Student: How does a small helical binder cover a patch of exposed phenylalanines while also accommodating the charged side chains around it? That is the problem posed by this polymerase nucleotidyl transferase domain-containing protein from Pseudomonadota.

The target sequence is: MKKSAADLLNAHLATISEACERFDVQTLGLFGSGATGSFEPGSSDLDFLVTFKPEAARRAFDNFFGLSERLEEILGRKVDLVTAQSIRNPYLRREVEQSLVPVYAANTTEVVG

The starting binder is: RYERMVDVLVSFAKEQGPEEEAIEGFEEEAKKFAEELEKEEEDSEEAKKRFRETMKEEFEELQQ

This is the structural model for those sequences.
Amino acid sequence: MKKSAADLLNAHLATISEACERFDVQTLGLFGSGATGSFEPGSSDLDFLVTFKPEAARRAFDNFFGLSERLEEILGRKVDLVTAQSIRNPYLRREVEQSLVPVYAANTTEVVG
Amino acid sequence: RYERMVDVLVSFAKEQGPEEEAIEGFEEEAKKFAEELEKEEEDSEEAKKRFRETMKEEFEELQQ
């Protein structure tokens, strides 16, 4: 039995922030079971909503996979990244809207978690 | 699993401004490949690498 994924993210915030800078991330937010505190360390993937910087749109493909791979290395588990425009499932959209916890922002937005 | 990745890649393609017909073709090929990978029980790391490489080639063709 473990705490929310926010505790895991807090332990690695500097490294996560470096990865977000490297891969041109504008914002990163945690949602789903990790954000709600029902995190099961042995089985749960971590779900993140990502927005990449608009000036890096040509690199979005590579940044998406690079960020995913790096976050899995940092956090020791599988991660799923989605973008707002990619969400077609209304249940997923509602889950994101109801549970999103900010983790990183390239601007001065506070990191919550 | 690969279905979410297909949706993300399609969203990137839409941001680049290609025509809807080209995007639909890309999406169809990506979904077909994702289905093939999900049927394989091989480790997701190798399957994910193959998915990334295949999709990058098709994505770059879409971008011209």

Tutor: Its first and third helices face that patch. All structures and binding effects here are computed, and none has been tested experimentally.

Student: What does R1S+E45K do? Binder R1 has no steady contact, and binder E45 sits near target E72.

Tutor: It is expected to enhance affinity and becomes the best design so far. The S1 backbone hydrogen-bonds to target D80, while K45 finds no steady partner. Removing the repulsion between glutamates may help, though either replacement could be responsible.

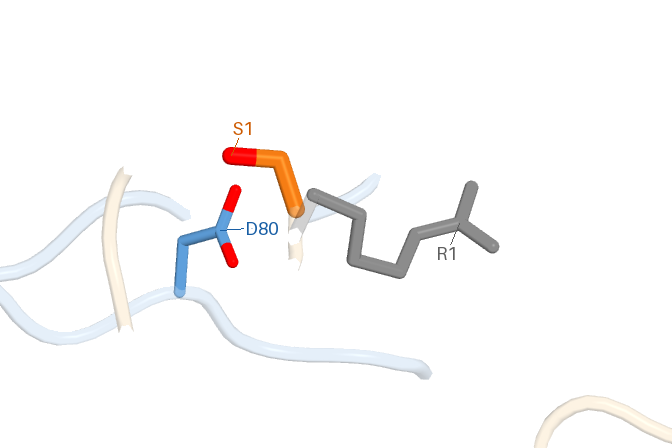
R1S beside target D80, with the old side chain gray, the new one orange and target residues blue. Each close-up shows one of several predicted models, with close polar atoms joined by dashes; some don't hold up in repeat predictions, and the text doesn't count them.

Student: Binder V8 rests against target F64, V82 and S86. What about V8M?

Tutor: The calculation disfavors it, so valine stays. Methionine keeps those neighbors and reaches target T83, but binder F12 loses touch with T83. The longer chain may crowd an already filled space.

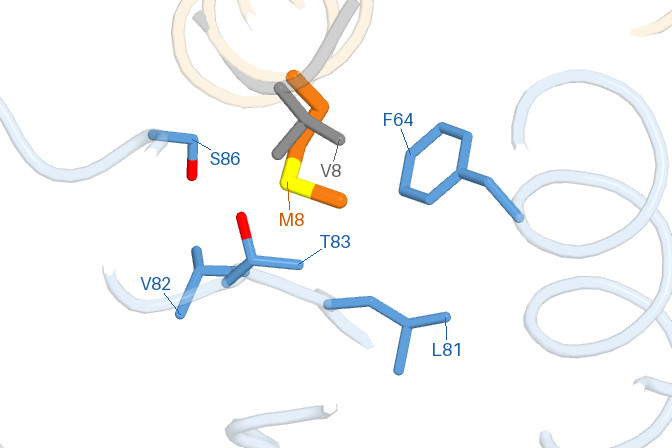
V8M with target F64, L81, V82, T83 and S86.

Student: And S11A+M55T? Binder S11 lies against target Q85 and S86, and binder M55 against target F61.

Tutor: Predicted affinity is about the same, and neither is kept. Both smaller residues retain those contacts, which suggests some tolerance here.

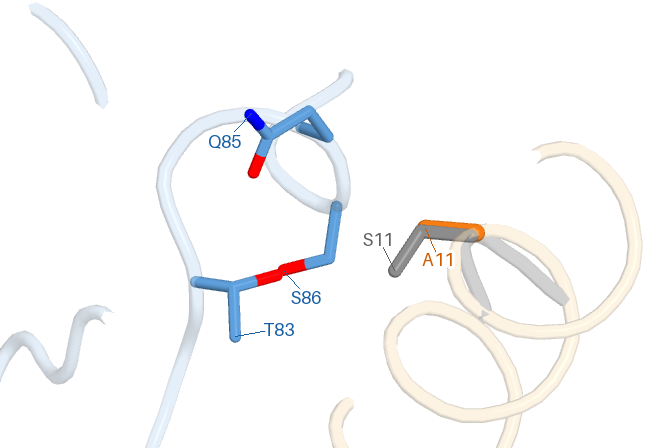
S11A with target T83, Q85 and S86.

Student: Binder F12 nestles among target F52, A60, F61, F64 and T83, while binder E27 pairs with target R88. How does F12V+E27I fare?

Tutor: It is far inferior by the score and is discarded. Valine reaches only A60 and F61, and isoleucine cannot form the salt bridge. An underfilled pocket and the lost charge pair could both contribute.

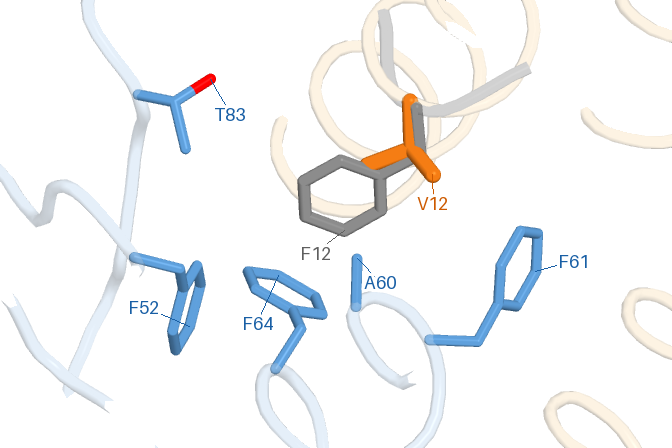
F12V with target F52, A60, F61, F64 and T83.

Student: What about M5N, where the binder's methionine touches target F64 and F65?

Tutor: This is computed to be favorable and joins the best design so far. Asparagine touches only F64, and binder K48 loses its hydrogen bond to target S68. Those losses do not explain the gain; perhaps a shorter side chain simply fits better.

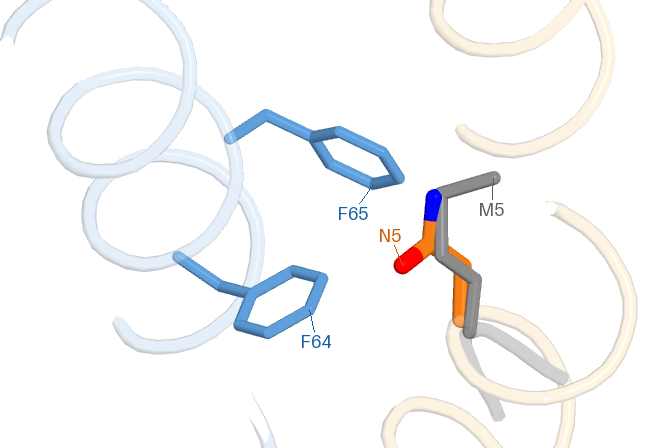
M5N with target F64 and F65.

Student: Consider L9E+V10A+F12P. Binder L9 contacts target F61 and F65, V10 grazes target R88, and F12 occupies its pocket.

Tutor: The calculation strongly disfavors this variant, and it is dropped. No reliable bound arrangement emerges. Proline probably disrupts the first helix, while glutamate brings charge to a greasy surface, but their effects cannot be separated.

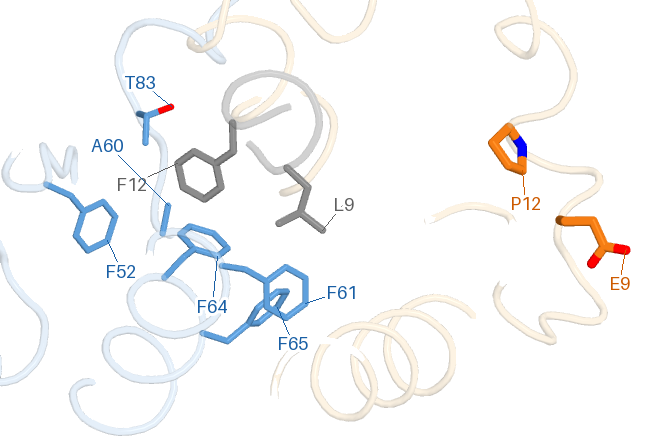
F12P and L9E laid onto the earlier design's pose, with target F52, A60, F61, F64, F65 and T83.

Student: Binder R50 has no steady partner on the target. Does R50Y matter?

Tutor: The score is essentially unchanged, so arginine stays. Tyrosine finds no partner either, presumably because this position lies outside the interface.

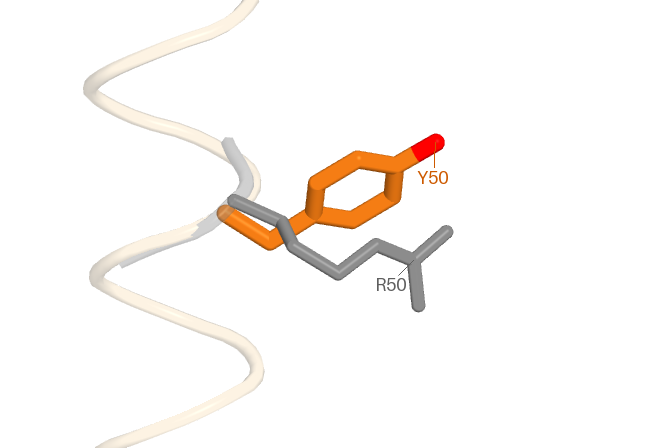
R50Y, with no target residue close enough to draw.

Student: What of R4L+F12Y+F51Y? Binder R4 forms salt bridges with target D47 and D80, F12 sits in its pocket, and F51 touches target F65.

Tutor: Together they are expected to reduce affinity greatly, and none is kept. L4 touches target D80 and V82 but cannot pair charges. Y12 retains only target F52 and A60, while Y51 still meets F65. Binder S11 also loses a hydrogen bond to target T83. The missing salt bridges and poorer pocket fit are both plausible causes.

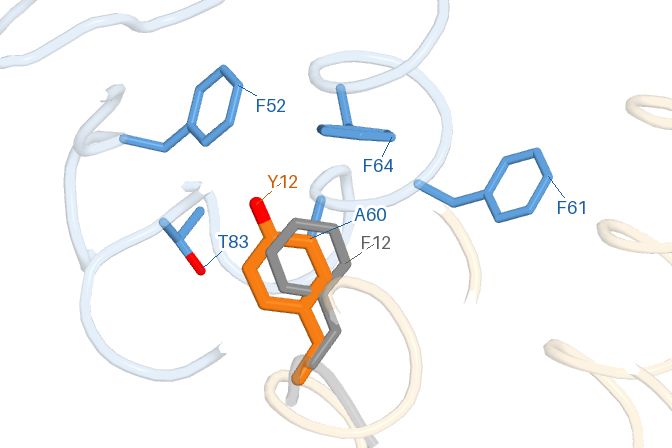
F12Y with target F52, A60, F61, F64 and T83.

Student: And F12D+D43N, which changes the binder's pocket residue and a loop aspartate paired with target K78?

Tutor: This is computed to be highly unfavorable and is set aside. The binder has no dependable placement. Burying a carboxylate among aromatic rings is probably costly, and asparagine also removes the charge that complements K78.

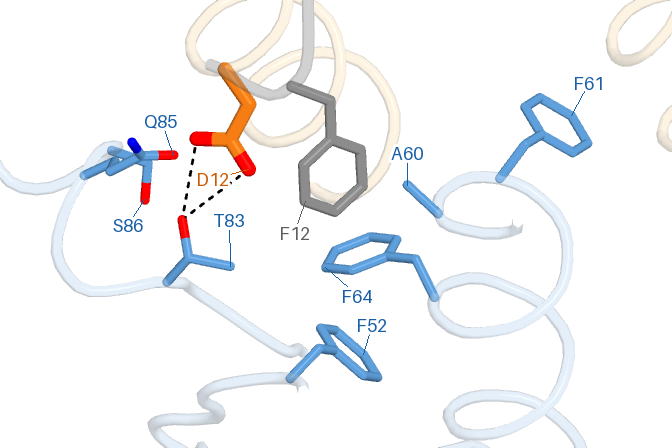
F12D with target F52, A60, F61, F64, T83, Q85 and S86.

Student: How about F12Y+K14L+R52K? Besides F12, that changes binder K14, near the like charge of target R88, and binder R52, which touches target F65 and pairs with D62 and E69.

Tutor: It is inferior by the score and goes no further. Y12 touches only target A60, and L14 has no steady contact. K52 lies against target F61 and F65 and keeps the E69 bridge, but loses D62. Tyrosine again makes poorer contact, suggesting that its hydroxyl suits the pocket badly, though the other replacements may contribute.

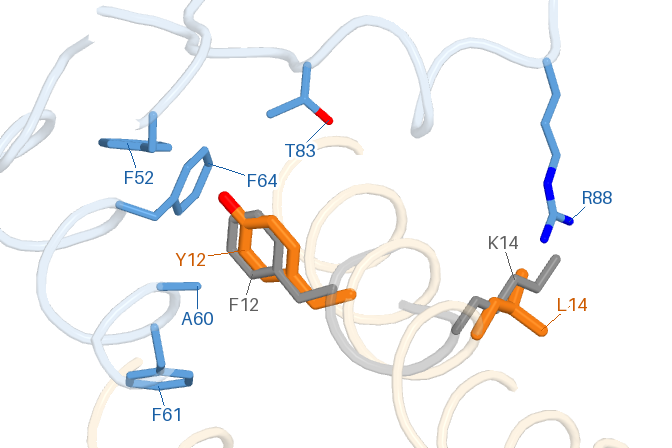
F12Y and K14L with target F52, A60, F61, F64, T83 and R88.

Student: Binder N5 touches target F64. What happens with N5R?

Tutor: The calculation disfavors it, so asparagine remains. Arginine still touches F64, and binder D7 even gains a salt bridge with target R88, so the contacts offer no clear explanation. With methionine also trailing asparagine, long side chains may fit poorly here.

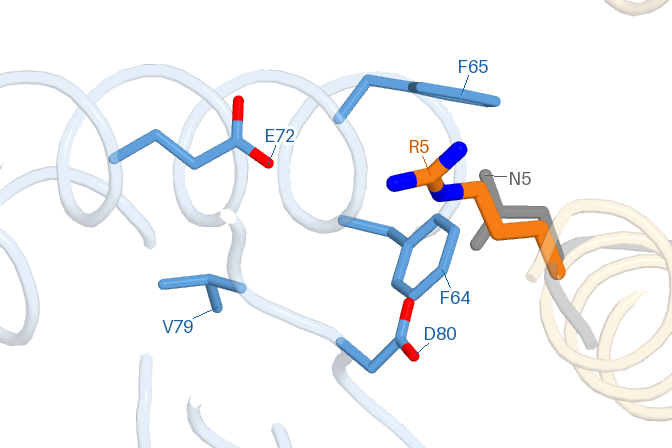
N5R with target F64, F65, E72, V79 and D80.

Student: What about Q16L+P18V+Q63L? Binder Q16 hydrogen-bonds to the backbone of target A57, while P18 and Q63 have no steady contacts.

Tutor: This variant is superior by the score and becomes the best design so far. L16 lies against target A57 and R58; V18 and L63 stay clear of the target. Nonpolar packing may outweigh the lost hydrogen bond, although the other replacements could act through the binder's fold.

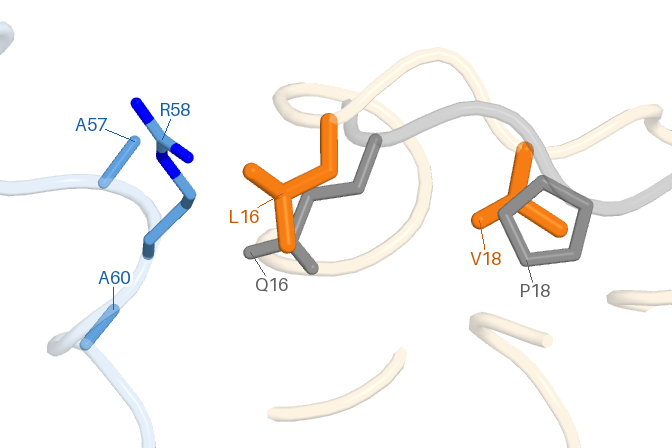
Q16L and P18V with target A57, R58 and A60.

Student: And K14V+E41G? Binder K14 is near target R88, and binder E41 has no steady partner.

Tutor: The calculation is roughly indifferent, and neither is adopted. Neither new residue holds a target contact. The repulsion from R88 disappears, so it may have cost little.

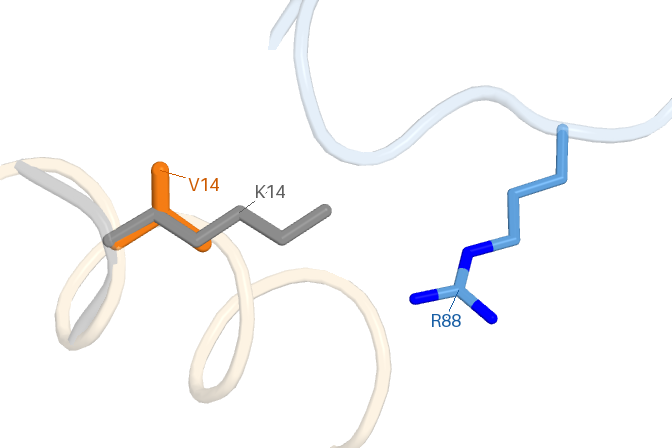
K14V with target R88.

Student: What does S11T+F12L do? Binder S11 hydrogen-bonds to target T83 and touches Q85 and S86, beside F12 in its pocket.

Tutor: It is expected to reduce affinity and is not retained. Threonine keeps Q85 and S86 but loses the hydrogen bond, and leucine reaches only target A60. Being hydrophobic may not suffice without the ring's size and shape.

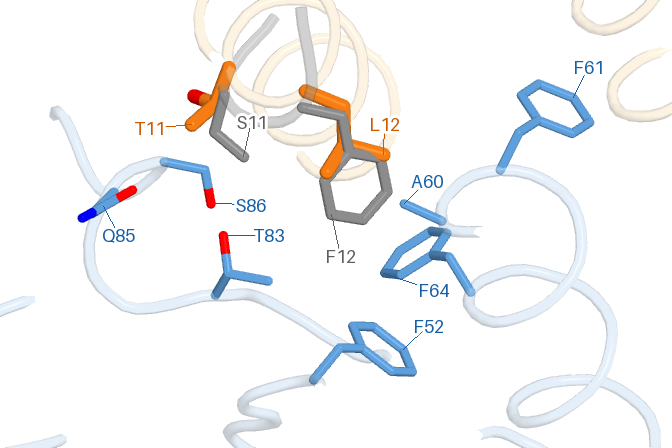
F12L and S11T with target F52, A60, F61, F64, T83, Q85 and S86.

Student: Consider E15H+E27D+M55V. Binder E15 brushes target P54 and A57, E27 pairs with target R88, and M55 touches target F61.

Tutor: The combination is computed to be unfavorable and is left behind. H15 still brushes A57, D27 keeps the salt bridge, and V55 meets F61, so the contacts explain little. Aspartate and valine may make the binder's helices less stable.

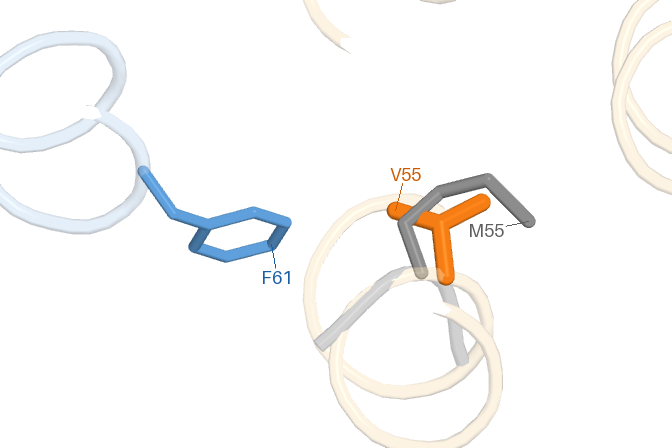
M55V with target F61.

Student: Binder L9 and F59 both lean on target F61. How does L9F+F59M fare?

Tutor: A large reduction in affinity is expected, so both original residues stay. F9 spreads over target F61, F64 and F65, and M59 keeps F61. However, binder R52 loses its contact with F61 and its bridge to target D62. The added ring may displace its neighbors, though F59M could also matter.

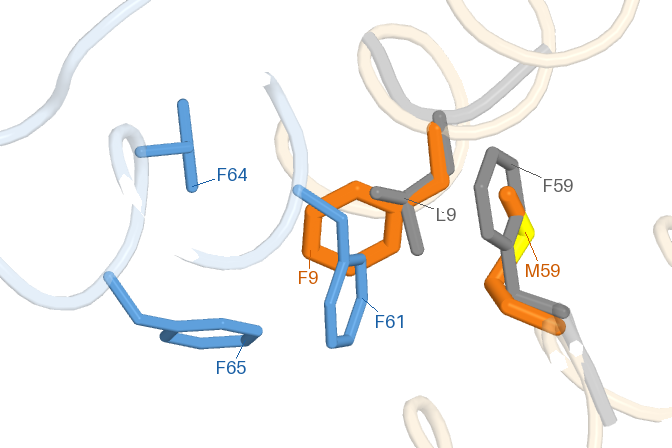
L9F and F59M with target F61, F64 and F65.

Student: What about E60D, at a binder position with no steady target contact?

Tutor: Predicted affinity hardly moves, and glutamate stays. Aspartate carries the same charge and likewise finds no partner, which probably explains the tolerance.

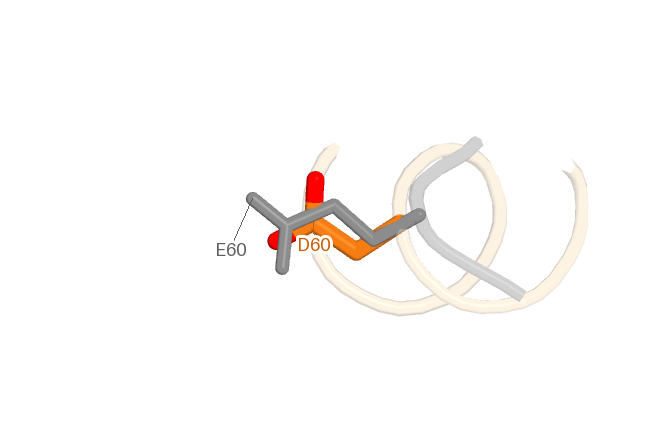
E60D, with no target residue near enough to draw.

Student: And L16D+F51H+F59T? Binder L16 touches target A57 and R58, F51 touches target F65, and F59 touches target F61.

Tutor: This is strongly disfavored by the calculation and is not carried forward. D16 and H51 lose their contacts, although T59 still meets F61. Salt bridges from binder D43 and R52 to target K78 and D62, respectively, also vanish. Making several nonpolar contacts polar probably loosens the whole interface.

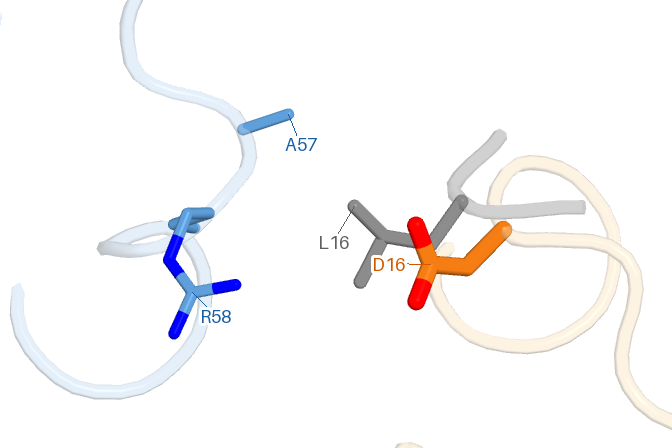
L16D with target A57 and R58.

Student: Which design is best overall?

Tutor: The one carrying R1S+M5N+Q16L+P18V+E45K+Q63L. It is far superior to the start by the score, and its interface is predicted with confidence.

Its sequence is: SYERNVDVLVSFAKELGVEEEAIEGFEEEAKKFAEELEKEEEDSKEAKKRFRETMKEEFEELLQ

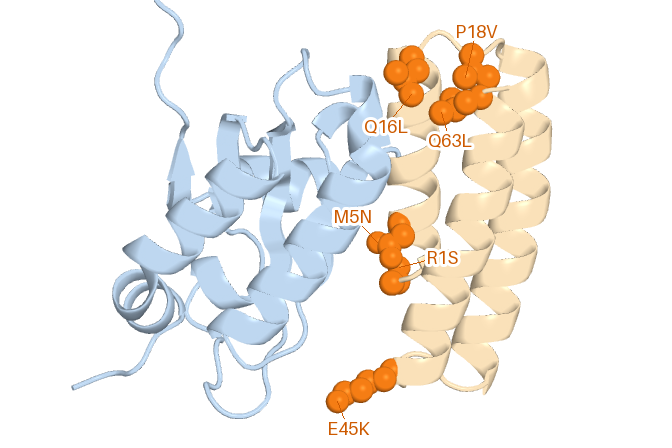
The final complex, with the target pale blue, the binder pale orange and side chains that differ from the start as orange spheres.

Student: So what does this target want from a binder?

Tutor: The predictions favor a closely fitted nonpolar center. Binder F12 fills the pocket formed by target F52, A60, F61, F64 and T83. Every variant replacing it fares worse, although each carries other replacements too. Around it, binder L9, M55 and F59 cover target F61, binder F51 covers target F65, and binder L16 meets target A57 and R58. Compact side chains are favored beside target F64: asparagine at binder position 5 and valine at 8.

At the rim, the favored design matches charges: binder R4 with target D47 and D80, binder R52 with target D62 and E69, binder K48 with target E72, binder D43 with target K78, and binder E27 with target R88. The predictions argue against charge or proline in the pocket, polar replacements across the nonpolar contacts, and extra bulk where the first helix already fits.